The target was an HPt domain-containing protein from Rhizobiaceae, possibly represented by just one domain.

Target sequence: MRSAFKSKELAVVRSLDALKERFIERLHSDRNALNTIAKSHPVTSHIQHREIAKLAHGIAGAGGFFGFDHLSRRASEMEATLEAESTEAEQREALSSLIRELDAVIAQMRKERAL

Starting nanobody, numbered sequentially along the chain: DVQLVESGGGLVQAGGSLRLSCAASGFTDDESILYWGRQAPGKGREWVSGILDEVGKTAYASSVKGRFTISRDNAKNTLYLQMNNLKPEDTALYYCVKQIIPDTEEEDYLDFFDYWGQGTQVTVSS

Predicted starting complex, target first:
């Protein structure tokens, strides 16, 4: 609590490649958080909706910028689904699609880094 | 205390041009991505173009590359999107976003400065 008054200094902007690497590393924790929510039944809590929207928003913007077009699209669709009058089934489907795309990107990046 | 206001939308014939503006007011200070997104009727949102605020590096979705140009006027705190050779499929509500690039050292500080505009309508007739 006392450290909350010590404002977190934003990291100095690194090279574009370093920022992309930070984004890719964050995808693991984002994917795990979303998957934990997806295992809840139903996905209807106001707190869960805020958390999904927050993660999706971050993924949509940075994902687009770093060239992960399909990931960005799935994240934007997740946001839009939560903002619309949508059913729990529609929300669950959008969330599952986003998680599948996260898994695909993570797997692709592991394969590329192993080379 | 940060507001983003888009303007410059309208009705234009295919092949025409429009320039969108996103005026920011209030405090902004750190590494961020400023970007344009769009949402067409009956479709999901699409990321269109972004600029890394401090470095000035730009990126574009493949669907708009070569036709759209993003730019920033730092003195006016304004983001622009020059849209040339417009097509009917470019019809959408265009919105701007300021997304702070998070430092993940403590989770409570990372998301205080994500901001959205209300959007401006672009309609491209054939």
């Amino acid at each position: 609590m006392r450290s909350a008054f010590k404002s977190k200094e934003l990291a100095v902007v690194r090279s574009l490649d370093a920022l992309k690497e930070r984004f890719i590393e964050r995808l693991h924790s984002d994917r795990n958080a979303l998957n934990t929510i997806a295992k809840s039944h139903p996905v209807t809590s106001h707190i869960q909706h805020r958390e999904i929207a927050k993660l999706a928003h971050g993924i949509a913007g940075a994902g687009g910028f770093f060239g992960f077009d399909h990931l960005s699209r799935r994240a934007s669709e997740m946001e839009a689904t939560l903002e619309a009058e949508s059913t729990e089934a529609e929300q669950r489907e959008a969330l599952s699609s986003l998680i599948r795309e996260l898994d695909a990107v993570i797997a692709q990046m592991r394969k590329e880094r192993a080379l | 205390d940060v507001q983003l206001v888009e303007s410059g939308g309208g009705l234009v014939q295919a092949g025409g041009s429009l320039r969108l503006s996103c005026a920011a007011s209030g405090f902004t200070d750190d590494e961020s991505i400023l970007y344009w997104g769009r949402q067409a009727p009956g479709k999901g949102r699409e990321w269109v173009s972004g600029i890394l605020d401090e470095v000035g590096k730009t990126a574009y979705a493949s669907s708009v590359k070569g036709r759209f140009t993003i730019s920033r006027d730092n003195a006016k705190n304004t983001l622009y999107l020059q849209m040339n050779n417009l097509k009917p499929e470019d019809t959408a509500l265009y919105y701007c976003v300021k997304q702070i690039i998070p430092d993940t050292e403590e989770e409570d500080y990372l998301d205080f400065f994500d901001y959205w505009g209300q959007g401006t309508q672009v309609t491209v007739s054939s």

All structures and changes in binding were computational predictions, and none was confirmed by measurement.

The first mutant, with Glu31→Val and Ile33→Glu in the binder's CDR1, ranked far lower than the starting design. Glu31 had only grazed target Ala11 and Leu19, whereas Ile33 had rested against target Ala62 and Phe65. The mutant could not be placed reliably on the target. Burying a carboxylate against that nonpolar patch was a plausible cause, although the substitutions were not tested separately.

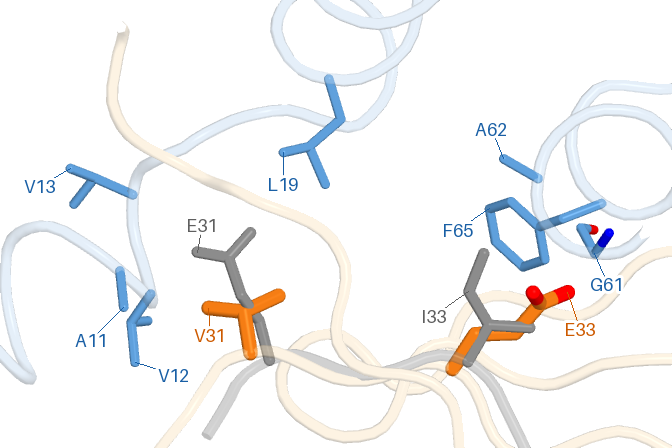
Ile33→Glu and Glu31→Val near target Leu19, Ala62 and Phe65, with old side chains gray, new ones orange and target residues blue. Throughout, dashed lines are the polar contacts of just the one model drawn; a bond that most other predictions lack is treated as absent in the text.

With Asp30→Asn, Leu52→Lys and Tyr109→Glu, computed binding went down sharply. No dependable complex emerged. Of the replaced residues, only Leu52 in CDR2 had made steady contact, against target Leu19 and Phe65, so a charge among those hydrophobic side chains seemed the likeliest problem.

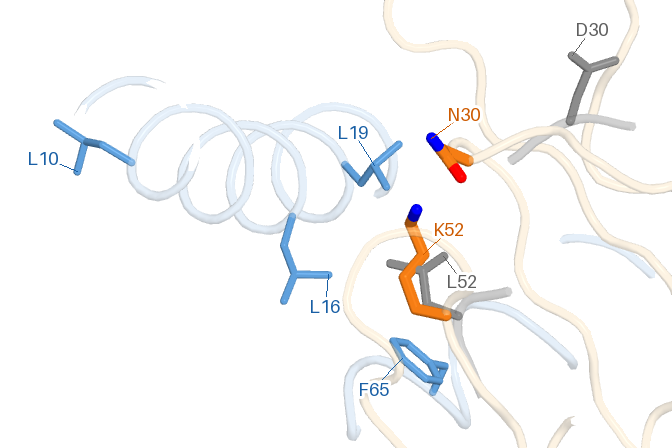
Leu52→Lys and Asp30→Asn, shown with target Leu16, Leu19 and Phe65.

The combination of Lys57→Ser, Thr104→Asp and Asp114→Ser ranked higher and became the current lead. In CDR3, Ser114 kept the aspartate's contact with target His57 and added a hydrogen bond, suggesting that a small hydroxyl suited the imidazole. Binder Ser57 only brushed target Leu16 and Phe65, where the lysine had lain, and position 104 exchanged a faint contact with target Arg26 for one with Arg22. The binder also shifted, and its Trp116 left target Glu79. No single substitution could be credited.

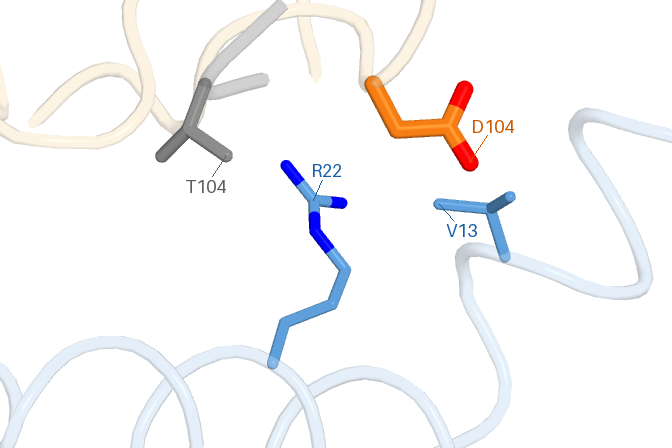
Thr104→Asp near target Val13 and Arg22, with the old binder superimposed on the new pose.

Introducing Ile33→Val and Asp103→Trp into the current lead lowered computed binding. The binder moved, and Trp103 reached target Leu19 and made backbone hydrogen bonds to Arg14 and Arg22, where the aspartate had merely skimmed Arg22. The shorter Val33, however, lost target Ala62 and scarcely reached Phe65. Poorer filling of that patch may have outweighed the new contacts.

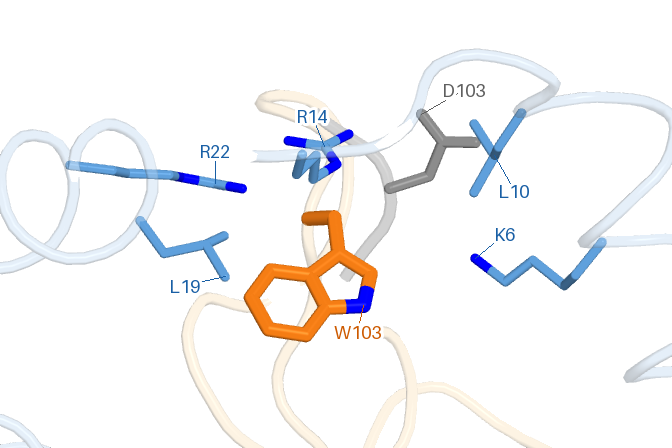
Asp103→Trp with target Arg14, Leu19 and Arg22.

A mutant bearing Tyr35→Phe and Asp104→His ranked far lower. Tyr35 had lain against target Gly61, and Asp104 had lightly touched target Arg22. The mutant's position on the target was uncertain, and the earlier contacts did not explain so large a loss, since the deleted tyrosine hydroxyl had shown no hydrogen bond to the target.

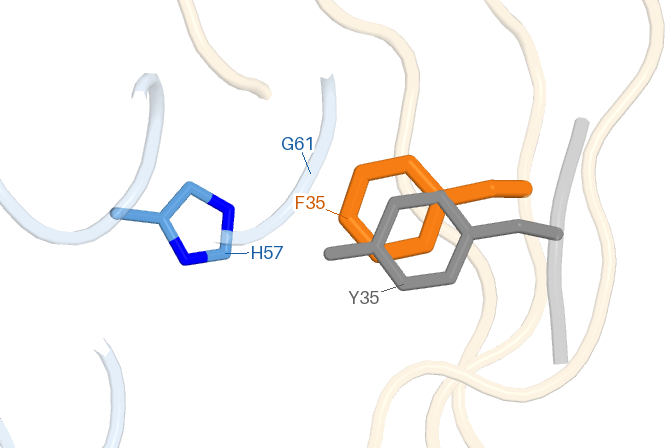
Tyr35→Phe beside target His57 and Gly61.

Computed binding went up with Gln99→Leu and Leu110→Tyr, and both were carried forward. Gln99 had contacted target Gly61 and hydrogen-bonded to the backbone of Gly58. Leucine gave up that bond but covered both Gly61 and Ala62. Such small residues leave a helix face open to close nonpolar packing, which may have favored leucine. Position 110 only traded a marginal contact with target Leu55 for another with Arg26, though a contribution from it could not be excluded.

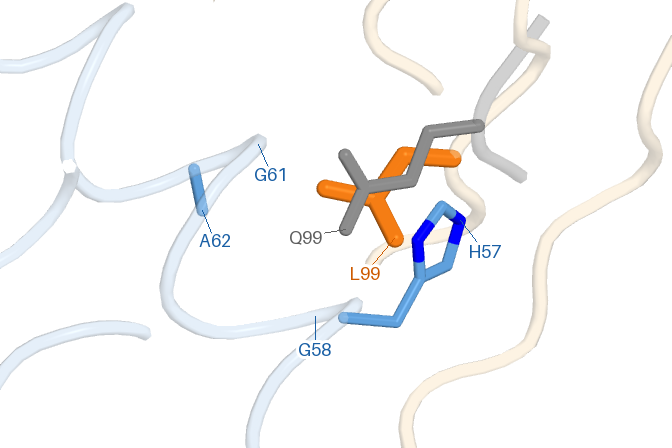
Gln99→Leu with target His57, Gly58, Gly61 and Ala62.

Asp104→Glu together with Phe112→Leu left the ranking essentially unchanged, and neither was kept. In the current lead, Asp104 formed a salt bridge with target Arg22, but the longer glutamate lay against Val13 instead. Phe112 had sat against target Gly58, while leucine made only glancing contact with Gly58 and Arg26. Either the lost interactions mattered little here or the new ones offset them.

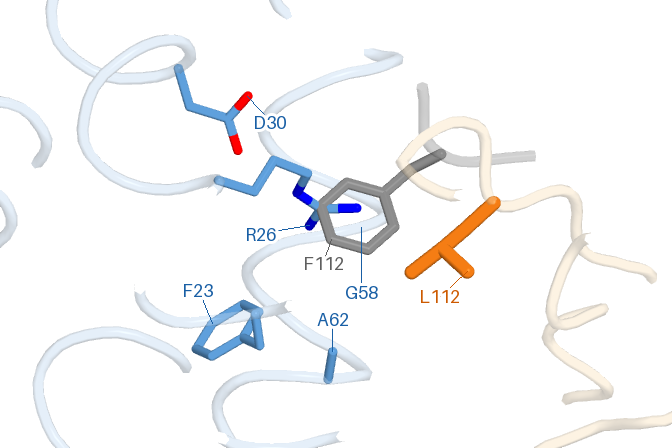
Phe112→Leu among target Phe23, Arg26, Gly58 and Ala62.

The mutant carrying Leu52→Gly, Val55→Ala and Ile101→Val ranked far below the current lead. Leu52 had nestled among target Leu16, Leu19 and Phe65, Val55 had met target Val12, and Ile101 had met target Leu19. Each substitution removed carbon from this hydrophobic surface, and no reliable binding mode remained. Lost packing was the probable explanation, perhaps compounded by glycine loosening CDR2.

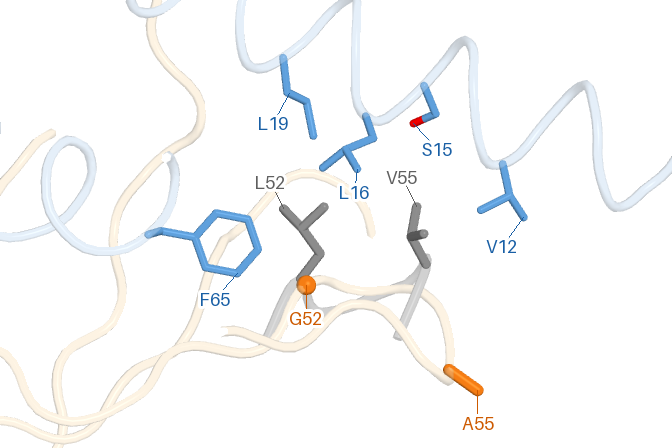
Leu52→Gly and Val55→Ala near target Val12, Leu16, Leu19 and Phe65, with the mutant superimposed on the earlier pose.

Pro102→Asn, paired with the reversion Tyr110→Leu, ranked higher and gave the new current lead. Asn102 made no steady contact, forfeiting the proline's backbone hydrogen bond to target Arg22. Leu110, however, settled against target Arg22 and Arg26 and made a backbone hydrogen bond to Arg26, which the tyrosine had hardly reached. Binder Asp103 also took over from Asp104 at Arg22, forming a salt bridge. Because leucine at 110 had been peripheral earlier, removing the proline may have let CDR3 rearrange around the arginines.

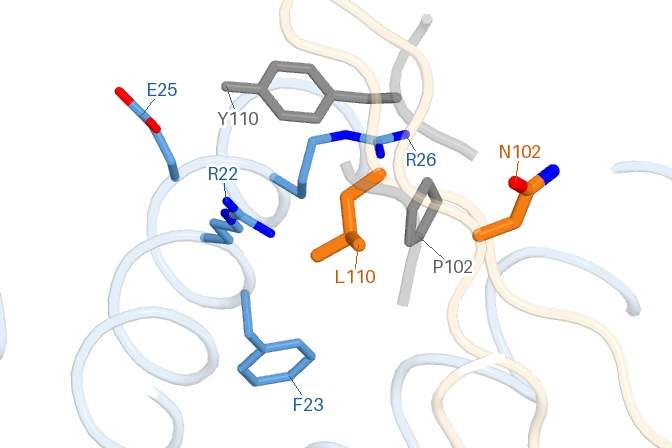
Tyr110→Leu and Pro102→Asn with target Arg22, Phe23 and Arg26.

After Glu31→Tyr, Leu99→Trp and Tyr109→Gln, computed binding fell steeply. Locally, each residue gained something. Tyr31 hydrogen-bonded to the backbone of target Arg14, Trp99 added target Gly58 to the leucine's contacts, and Gln109 made a backbone hydrogen bond to target Arg22. Elsewhere, binder Ile33 lost target Ala62, Phe112 lost target Phe23, and Trp47 lost its hydrogen bond to the target Gly61 backbone. The bulky indole at 99 may have wedged its neighbors away.

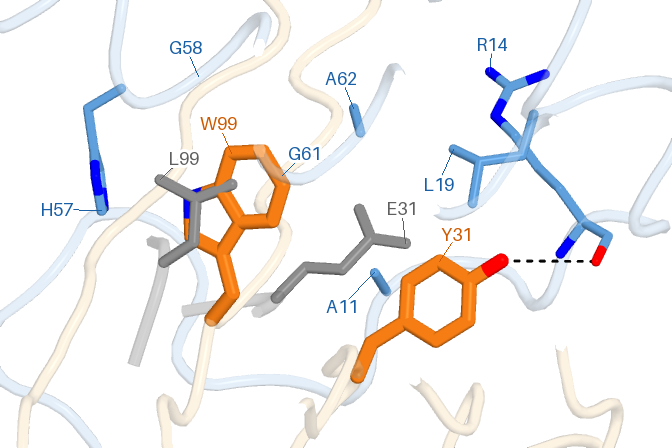
Leu99→Trp and Glu31→Tyr with target Arg14, Gly58, Gly61 and Ala62.

The pair Leu99→Tyr and Leu110→Glu ranked much lower. Tyr99 contacted target Gly58 and Ala62 but no longer Gly61, and Glu110 left target Arg22 and Arg26 for a slight touch on Lys54. The binder shifted, and although its Arg45 gained a backbone hydrogen bond to target Ser76, its Phe112 parted from target Phe23, Gly58 and Ala62. Aromatic bulk at 99 was again suspect, and a complementary charge at 110 apparently could not replace leucine's packing.

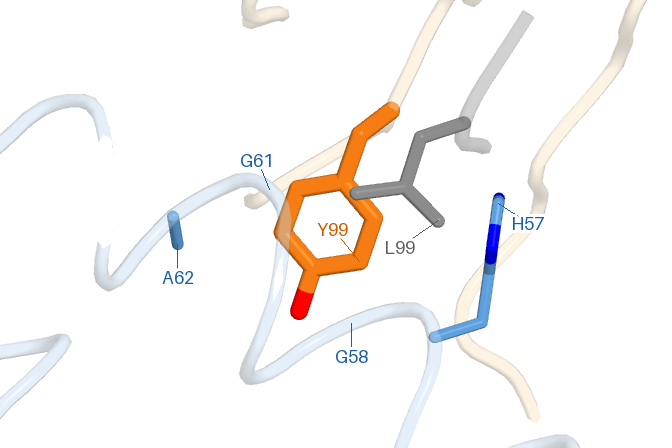
Leu99→Tyr beside target His57, Gly58, Gly61 and Ala62.

Glu31→Asp with Gly50→Leu sent computed binding far down. The complex could no longer be modelled with confidence, although Glu31 had been only at the fringe of target Leu19, and Gly50 at that of Phe65. Shortening an acidic side chain was the milder change, so a lack of room for leucine near Phe65 was the more plausible cause.

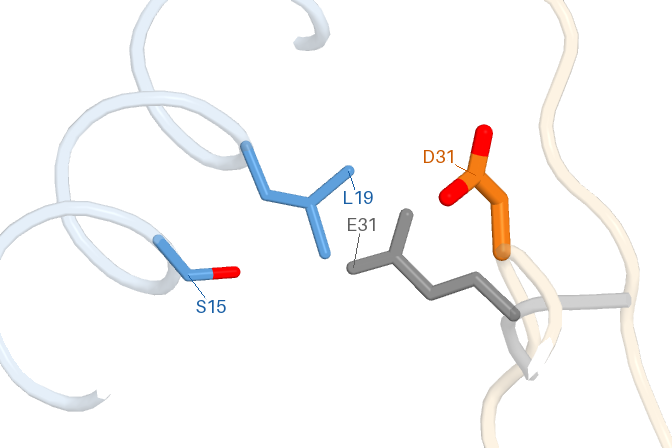
Glu31→Asp near target Ser15 and Leu19, with the mutant superimposed on the earlier pose.

A mutant with Asp103→Glu and Tyr109→Thr ranked about level with the current lead, which was retained. Glu103 preserved the salt bridge to target Arg22 and added one to Arg14, while position 109 stayed peripheral. Binder Asp108 gained a backbone hydrogen bond to Arg22, and Leu110 exchanged packing against target Arg26 for Phe23. The added polar contacts brought no clear benefit, possibly because water competed for them.

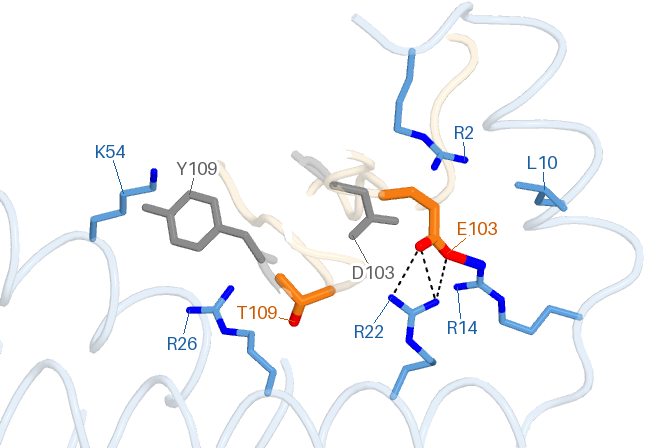
Asp103→Glu and Tyr109→Thr with target Arg14, Arg22, Arg26 and Lys54.

Combining Tyr35→Ser, Ile101→Met and Leu110→Trp produced a large drop in computed binding. Met101 maintained contact with target Leu19, but Ser35 fell short of target Gly61, and Trp110 lay against target Phe23 instead of the arginines. In the shifted complex, binder Trp47 lost both its packing and its hydrogen bond at Gly61, and Asp103 lost its salt bridge to target Arg22. The Tyr35 ring may therefore have helped to seat Trp47, although the larger residue at 110 could also have displaced the binder.

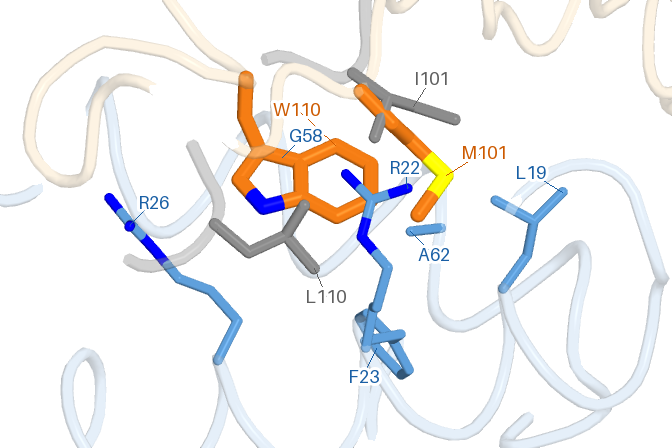
Leu110→Trp and Ile101→Met near target Leu19, Arg22, Phe23 and Arg26, with the old binder superimposed on the new pose.

With Gly50→Leu, Tyr109→Asp and Ser114→Ala, the binder ranked far lower. It had no well-defined placement on the target. Alanine lacked the hydroxyl with which Ser114 had bonded to target His57, whereas Tyr109 had only skirted target Arg26 and Lys54. The recurrence of Leu50 in a large loss strengthened the suspicion of crowding near target Phe65 without isolating it.

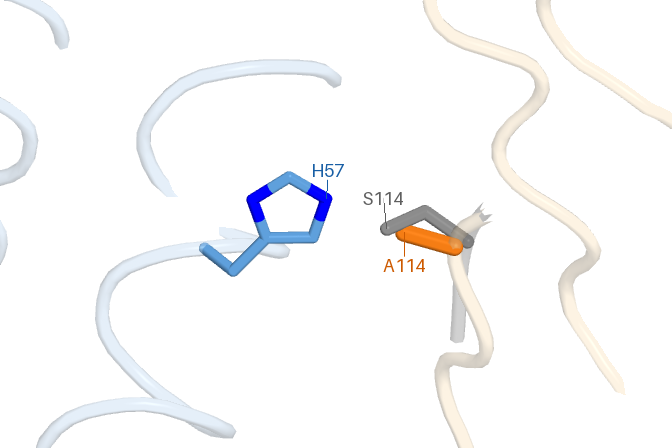
Ser114→Ala beside target His57, with the mutant superimposed on the earlier pose.

The best design overall was the lead obtained with Pro102→Asn and Tyr110→Leu. It differed from the start by Lys57→Ser, Gln99→Leu, Pro102→Asn, Thr104→Asp and Asp114→Ser and ranked far higher, with moderate confidence in its predicted interface.

Final sequence: DVQLVESGGGLVQAGGSLRLSCAASGFTDDESILYWGRQAPGKGREWVSGILDEVGSTAYASSVKGRFTISRDNAKNTLYLQMNNLKPEDTALYYCVKLIINDDEEEDYLDFFSYWGQGTQVTVSS

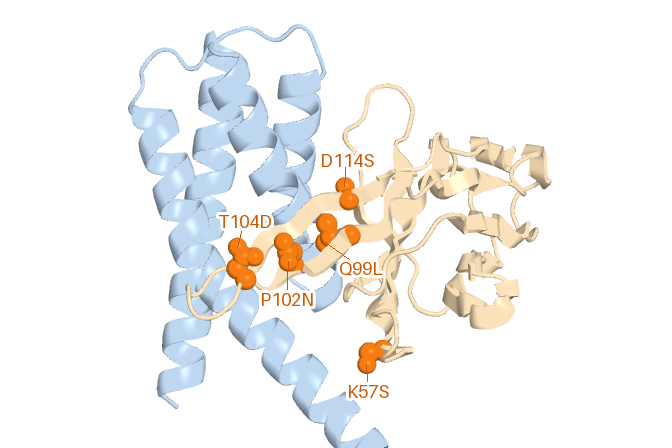
The whole final complex, with the target pale blue, the binder pale orange and side chains that differ from the start as orange spheres.

Taken together, the predictions favored close nonpolar coverage of target Leu19, Phe65 and the flat helix face at Gly58, Gly61 and Ala62. On the binder, this came from aliphatic side chains at Ile33, Leu52, Leu99 and Ile101, aromatic rings at Tyr35, Trp47 and Phe112, and small residues at Gly50 and Ala59. Around that core, the favored design placed Ser114's hydroxyl and Trp116 at target His57, and Leu110 along target Arg22 and Arg26. Salt bridges joined binder Asp103, Asp111 and Arg45 to target Arg22, Lys54 and Glu83, respectively. Glutamate at 103 and leucine at 112 appeared tolerable.

The predictions disfavored mutants with charged or shortened side chains at binder positions 33 and 52, a replacement for Tyr35, leucine at 50, aromatic bulk at 99, or glutamate or tryptophan at 110. Because every mutant combined substitutions, these preferences remained inferences, but new contacts did not compensate when the nonpolar core was substantially disturbed.